# Designing a minibinder for a Nudix hydrolase domain-containing protein

Target: MSDSPHQLIADVAQVLLRTNGAALCVRCALDAALAPGQLTVVGGHLEVGEPLDHAARREAMEEVGVLITAEQQEFCGLIHHHDSDGGLDRITAVFVAQSWTGEPYNAEPHKHEGLFWVPMERPSPDCHPYTATIFHMLTHGPSYRAINWPAGGAR

Starting binder: MSEELKAFVELFKAFYKLKEKIKKGAGPEDLEEIKKLHKRLKEFVKEFLDSDDEEIIELLKEIVLVQNEVVELYDEKSEKKRRRRR

Co-folded model of the target and the binder:
């Protein structure tokens, strides 16, 4: 076996969920490297030395300007993505909040074209596939999903 | 009394001053100031988001609320193109 540890990209997603079942999405800029013009949930990469739950709440402040405390946040599950292009595979930790301080606004207008509340039960066709996967996880329950793996695809 | 408390108060005052300025009219310089103050708020949140001190969390909430007021007022005062319809 290898003595080197296996490396992954670690990401977080922070869903802001209203009582009517709509989740907050941002529309990625048309010149974005990832998901151009598509709807994603709040999220991003960990910073050095940062726990997953802290990162998800930090990203909400950075992207949409709301404060989520630990008591308002719940862990929902993990998505394990295979990178078929030979890059690093990815783990996304998914969290949800149903309350927060402040009203979401577009705090990163260079990255995002706007904010949209999207019904999770019938997601907009503009949703990125990761967004649709997250919505399915939240509405139908498996807390672990493996996506884009050669042996069987999404489960 | 603490340096942390002074920093919170100064940030709150900065947002409040900006709110008062925007009441008189909004321009592109105000958007830049919103971004600058948001950057400072991000650093406070990054450092104090998991604080056990309820006063610190309540101060963070107050700053977020005044930021919302500033952003809402800026949008209201600045958007010439949103007012193209009746």
């Amino acid at each position: 076996m290898s003595d080197s540890p296996h490396q992954l990209i670690a990401d977080v997603a922070q869903v802001l969920l209203r009582t009517n079942g709509a989740a907050l999405c941002v529309r990625c800029a048309l010149d974005a490297a990832l998901a151009p013009g598509q709807l994603t949930v709040v999220g991003g990469h960990l910073e050095v030395g940062e726990p997953l739950d802290h990162a998800a709440r930090r990203e909400a402040m950075e992207e949409v300007g709301v404060l989520i405390t630990a008591e308002q946040q719940e862990f929902c599950g993990l998505i394990h993505h295979h990178d078929s292009d030979g890059g690093l595979d990815r783990i996304t930790a998914v969290f949800v909040a149903q309350s927060w301080t402040g009203e979401p606004y577009n705090a990163e207008p260079h990255k995002h074209e706007g904010l949209f509340w999207v019904p999770m039960e019938r997601p907009s066709p503009d949703c990125h596939p990761y967004t649709a996967t997250i919505f399915h996880m939240l509405t139908h329950g498996p807390s672990y999903r493996a996506i884009n793996w050669p042996a069987g695809g999404a489960r | 009394m603490s340096e942390e408390l002074k920093a919170f108060v100064e940030l709150f005052k900065a947002f409040y001053k900006l709110k008062e300025k925007i009441k008189k009219g909004a321009g592109p310089e105000d958007l830049e100031e919103i971004k600058k103050l948001h950057k400072r708020l991000k650093e406070f949140v990054k450092e104090f988001l998991d604080s056990d001190d309820e006063e610190i969390i309540e101060l963070l909430k107050e700053i977020v609320l005044v930021q919302n007021e500033v952003v809402e007022l800026y949008d209201e005062k600045s958007e010439k193109k949103r007012r193209r319809r009746r």

All structures here are computer models, and the effects on binding are predicted from those models, not measured.

## The contact faces of helices 2 and 3

Problem: What does Q to D at position 67, in the binder's helix 3, do to the starting design?

Solution: The mutant is predicted to bind far more weakly. Q67 both hydrogen-bonds to and rests against target Y105, while the shorter, charged D keeps only the bond. Binder H38 also loses its hold on target M61 and the E62 backbone, so the effect seems to spread. The starting design remains the template, the best design so far.

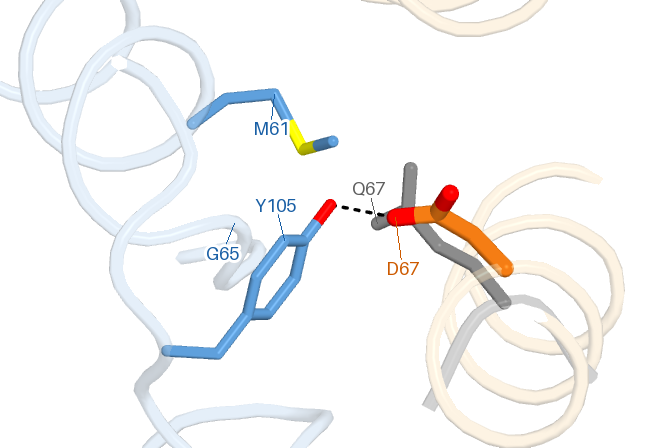
Q to D at position 67, with the old side chain in gray, the new one in orange and target M61, G65 and Y105 in blue. Dashes in these pictures mark polar contacts in a single prediction; a bond that most other predictions lack is treated as absent in the text.

Problem: What follows from K to H at position 46, in helix 2?

Solution: Predicted binding is reduced. Both residues lie against target R58 and make a backbone hydrogen bond with target H54, but only K forms a salt bridge with target E47. H is shorter and mostly uncharged, which probably costs that pairing. The template keeps K46.

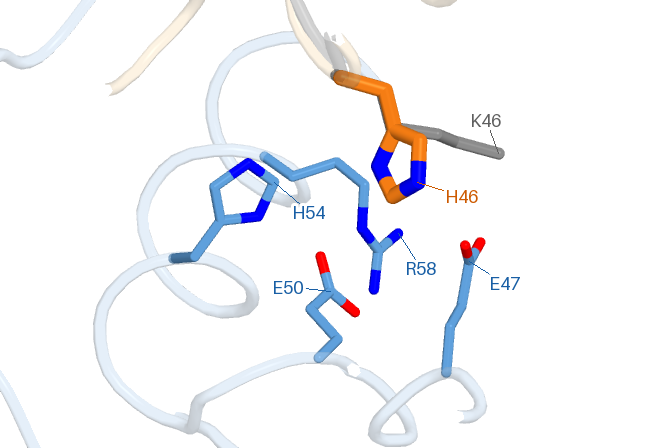
K to H at position 46, with target E47, H54 and R58.

Problem: How does the binder fare with V to A at position 45, in helix 2?

Solution: It is predicted to bind more tightly. V45 touches target M61 and L67, and A reaches only M61. Nearby, binder L49 trades target H54 for R58, and binder V64 picks up M61 as H38 loses its packing there. The smaller side chain may let the surfaces settle together better. This mutant becomes the template.

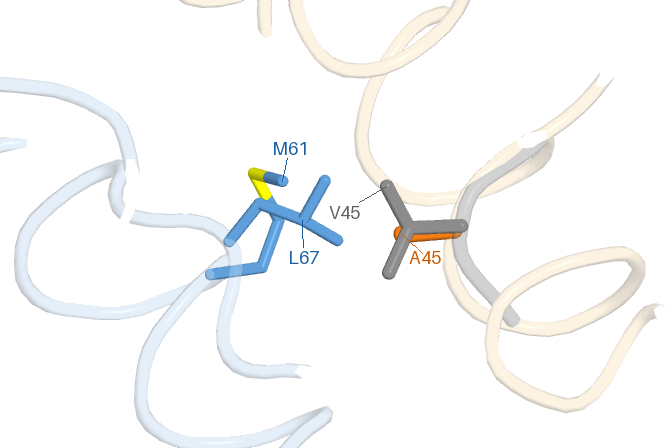
V to A at position 45, with target M61 and L67.

Problem: What is the effect of I to N at position 57, in helix 3?

Solution: The edit is predicted to destabilize the complex. I57 only grazes target L67 and T69, and N makes no lasting contact. A new salt bridge from binder K42 to target E108 does not compensate. N is polar and less suited to helices, so the cost may lie within the binder. I57 stays.

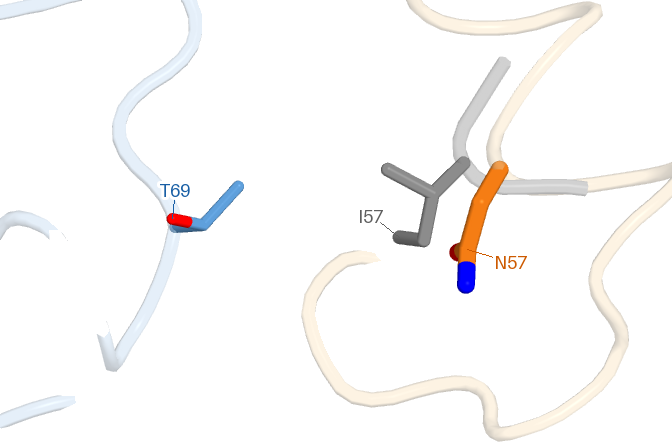
I to N at position 57, with target T69.

Problem: What happens with H to N at position 38, in helix 2, together with K to V at position 61, in helix 3?

Solution: Predicted binding is greatly reduced, and the mutant cannot be placed reliably on the target. In the template, H38 hydrogen-bonds to target Y105 and the backbone of M61 and E62, while K61 lies against target L67 and T101. Shorter side chains may fail to reach these partners, but neither edit can be singled out. Both are dropped.

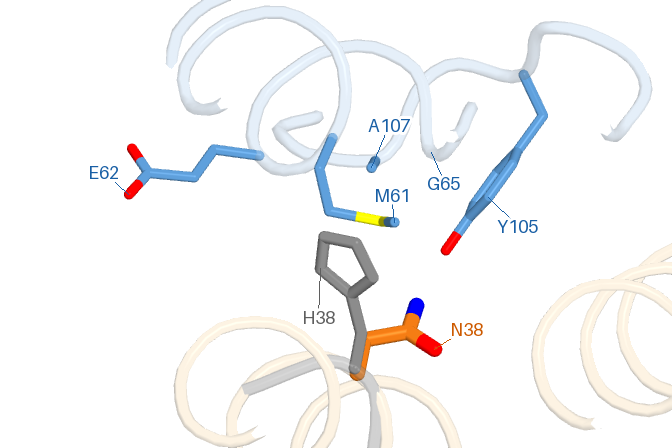
H to N at position 38, with the mutant laid onto the template's pose beside target M61, E62, Y105 and A107.

Problem: How does V to I at position 64, in helix 3, affect the complex?

Solution: The mutant is predicted to bind much more weakly. Either residue sits against target M61 and T101, and binder L49 even regains target H54, so the contacts do not explain the loss. Perhaps the extra carbon crowds a snug site. The template retains V64.

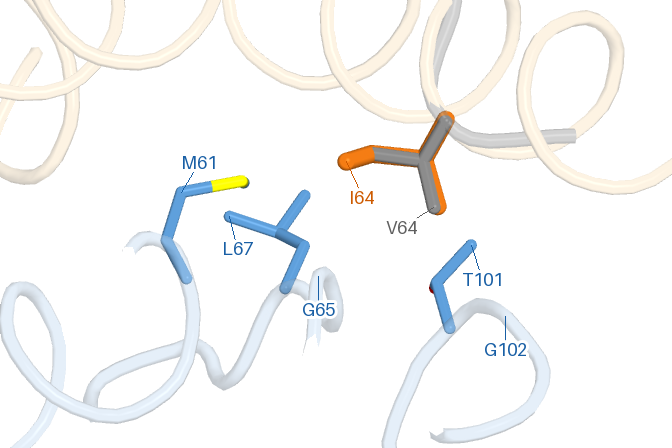
V to I at position 64, with target M61, L67 and T101.

## The connecting loop and the Y105 contact

Problem: What comes of L to M at position 49, in the loop between helices 2 and 3?

Solution: Predicted binding is improved. L49 touches target R57, R58 and L67, whereas M lies along H54, R57 and R58, all on one target helix. Its flexible, unbranched chain plausibly fits the ring and the arginine stems better. Binder H38 regains its packing on target M61, while binder K61 loses target L67 and V64 loses M61. M49 joins A45 in the template.

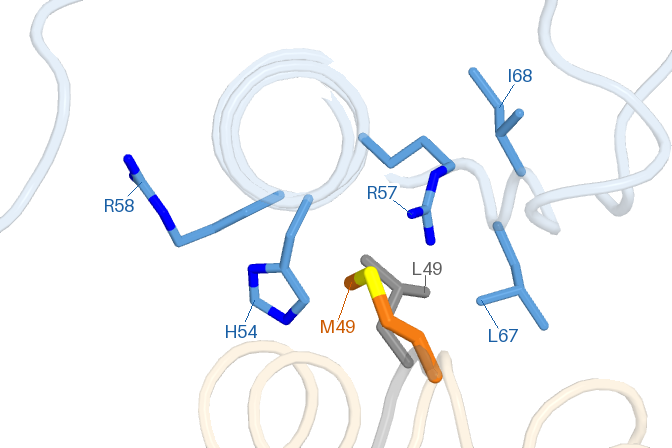
L to M at position 49, with target H54, R57, R58 and L67.

Problem: How does Q to L at position 67, in helix 3, turn out?

Solution: This mutant is predicted to bind more weakly. L still leans on target Y105 but cannot hydrogen-bond to it. As with D here, binder H38 loses its packing on target M61 and its bond to the E62 backbone. A neutral, polar side chain seems to suit the site, and Q67 stays.

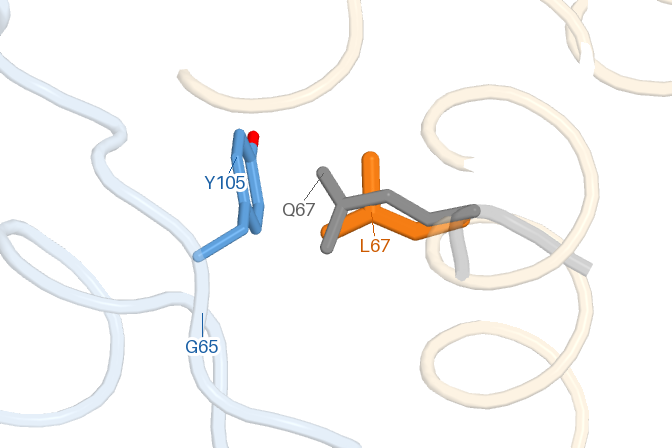
Q to L at position 67, with target G65 and Y105.

## Other positions along the three helices

Problem: What does K to F at position 19, in helix 1, do?

Solution: It is predicted to destabilize the complex greatly. Neither residue has a steady partner on the target. Yet binder H38 loses its contacts with target M61 and the E62 backbone, while binder K46 gains a salt bridge to E62. The bulky ring may disturb how the binder's helices sit together. The template is unchanged.

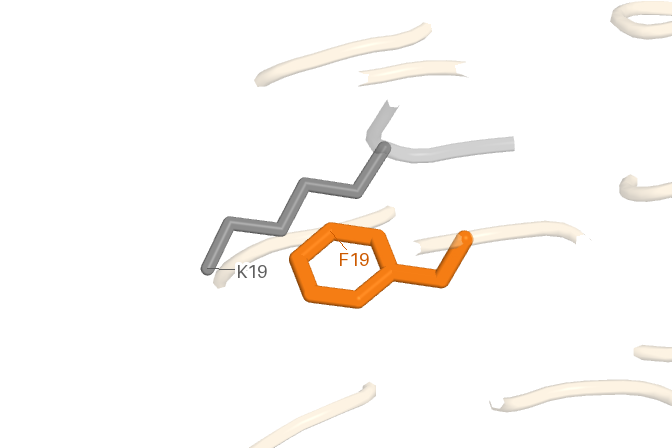
K to F at position 19, with no target residue close enough to be drawn.

Problem: What results from K to E at position 35, in helix 2?

Solution: Predicted binding is essentially unchanged. Both residues merely brush target P109, which is uncharged, so the charge reversal probably has little to act on. The template keeps K35.

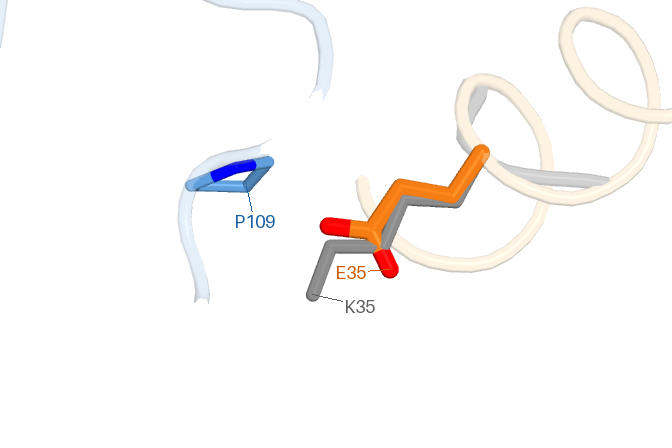
K to E at position 35, with target P109.

Problem: And what of I to V at position 63, in helix 3?

Solution: The mutant is predicted to bind about as tightly as the template. Neither residue makes steady contact with the target, and the binder appears to tolerate one carbon fewer. The edit is not carried forward.

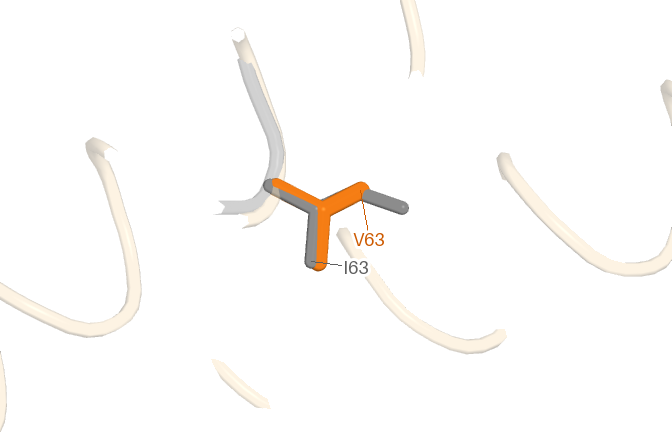
I to V at position 63, with no target residue close enough to be drawn.

## The surface around target M61 and Y105

Problem: What happens when K to M at position 42, in helix 2, accompanies V to W at position 71, in helix 3?

Solution: The pair is predicted to destabilize the complex. M42 keeps the contact with target E62 and adds M61, and W71 adds a hydrogen bond to the existing packing on target Y105. However, binder H38 loses its hydrogen bonds to Y105 and the M61 backbone. The newcomers may be competing with H38, though their effects cannot be separated. Neither is kept.

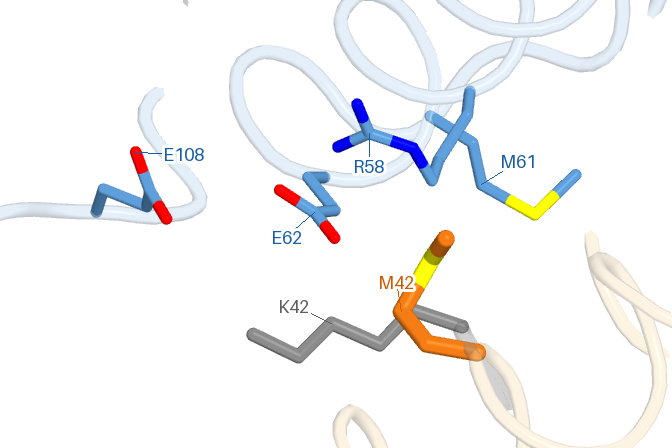
K to M at position 42, with target R58, M61 and E62.

Problem: What if V to W at position 71 comes instead with A to S at position 45?

Solution: Predicted binding is sharply reduced. Binder S45 still touches target M61 and W71 still touches target Y105, so the contacts offer no explanation. A hydroxyl may sit poorly against methionine, or W may be too large, but neither edit is tested alone. The template holds.

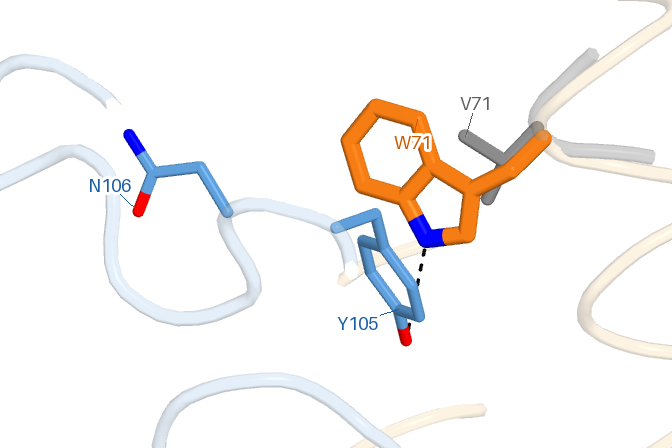
V to W at position 71, with target Y105 and N106.

Problem: How does Q to D at position 67 behave in a template carrying A45 and M49?

Solution: The mutant is again predicted to bind more weakly, though by a smaller margin. This time D keeps both the bond and the packing with target Y105, yet binder H38 still loses target M61 and the E62 backbone. Every replacement of Q67 unsettles H38, which suggests that Q helps hold it in place. Q67 is retained.

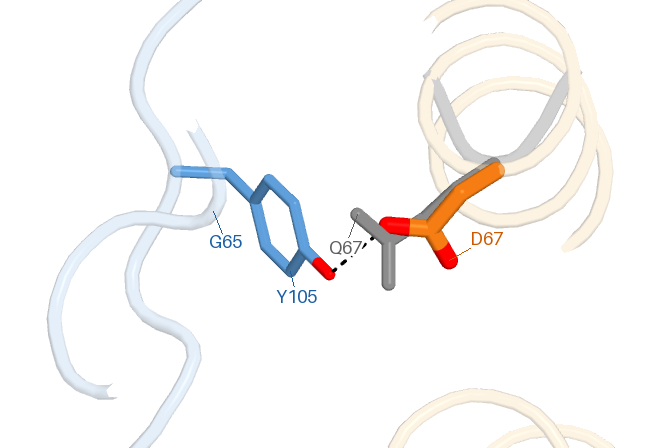
Q to D at position 67, with target G65 and Y105.

Problem: What follows from H to Y at position 38, in helix 2, plus I to T at position 57, in helix 3?

Solution: Together they are predicted to destabilize the complex severely. Y38 keeps the packing on target M61 and A107 and the bond to the M61 backbone, but lacks the bonds to E62 and Y105. Position 57 has no steady target contact before or after. The lost bonds are a plausible cause, although T57 could also weaken the binder's fold. Both edits are discarded.

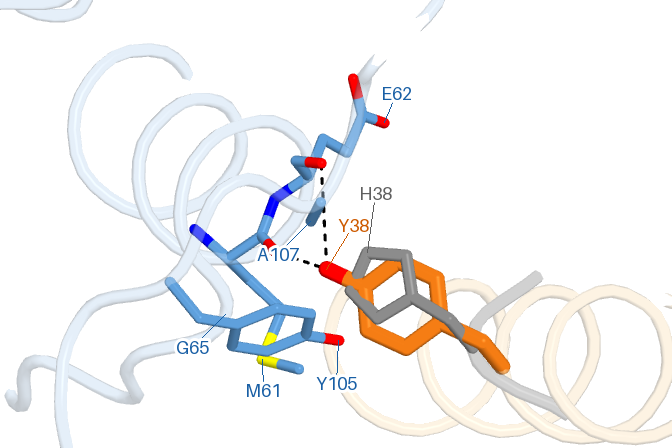
H to Y at position 38, with target M61, E62, Y105 and A107.

## Helix 3 and the loop before it

Problem: What is the effect of L to A at position 59 with N to S at position 68, both in helix 3?

Solution: The mutant is predicted to bind more tightly. Neither L nor A at position 59 steadily touches the target. S68 gives up the contact N makes with target G102, but still rests on target E103 and hydrogen-bonds to its backbone. Binder Q67 gains a bond to the backbone of target G65. The helix may now sit closer, though the credit belongs to the pair. Both edits enter the template.

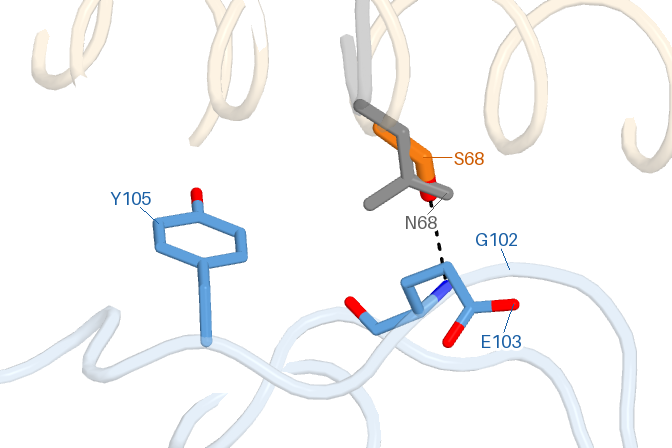
N to S at position 68, with target G102, E103 and Y105.

Problem: What does D to E at position 52, in the connecting loop, do?

Solution: Predicted binding stays about the same. The charge is preserved and neither side chain engages the target steadily, so the extra length probably matters little. The template keeps D52.

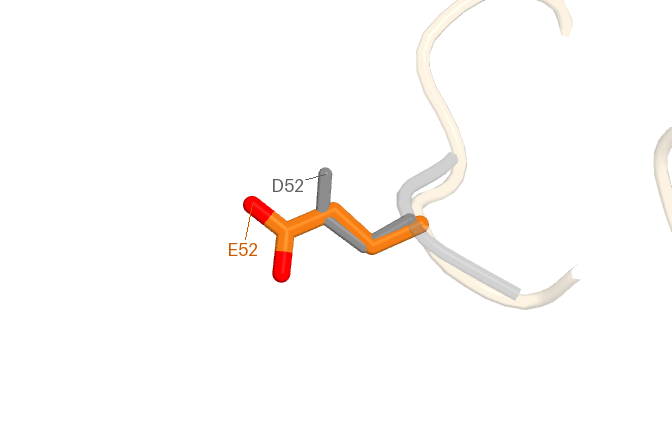
D to E at position 52, with no target residue close enough to be drawn.

## What this target wants

The best design carries V to A at position 45, L to M at position 49, L to A at position 59 and N to S at position 68. It is predicted to bind far more tightly than the starting design, with a confidently modelled interface.

Final binder: MSEELKAFVELFKAFYKLKEKIKKGAGPEDLEEIKKLHKRLKEFAKEFMDSDDEEIIEALKEIVLVQSEVVELYDEKSEKKRRRRR

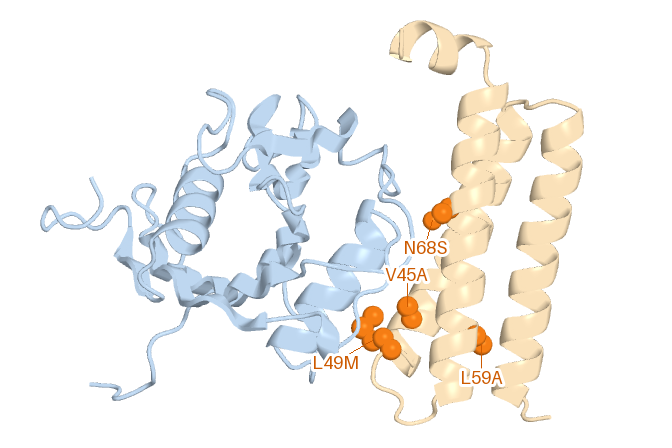
The whole final complex, with the target in pale blue, the binder in pale orange and the side chains that differ from the start as orange spheres.

Along the target's helix, the predictions favor a small A45 beside L41 against target M61, and a flexible M49 across target H54, R57 and R58. They also favor a long, positive K46 to reach target E47. Binder D50 pairs with target R57, although no mutant tests it.

Around target Y105, the predictions favor compact or neutral polar side chains. Binder H38 links Y105 to the backbone of target M61 and E62, Q67 bonds to Y105 and the G65 backbone, and V71 rests against the ring. Further along that target loop, binder K61, V64 and L65 cover T101, and S68 bonds to the E103 backbone. The evidence for H38, K61, S68 and V71 comes only from paired edits.

The predictions argue against extra bulk at binder position 64, D or L at 67, and loss of the charge at 46. They also disfavor F at 19 and N at 57, even though both lie outside the main contact surface. Above all, they favor preserving the hydrogen bonds of H38, since mutants that add contacts elsewhere while losing some of those bonds are predicted to bind more weakly.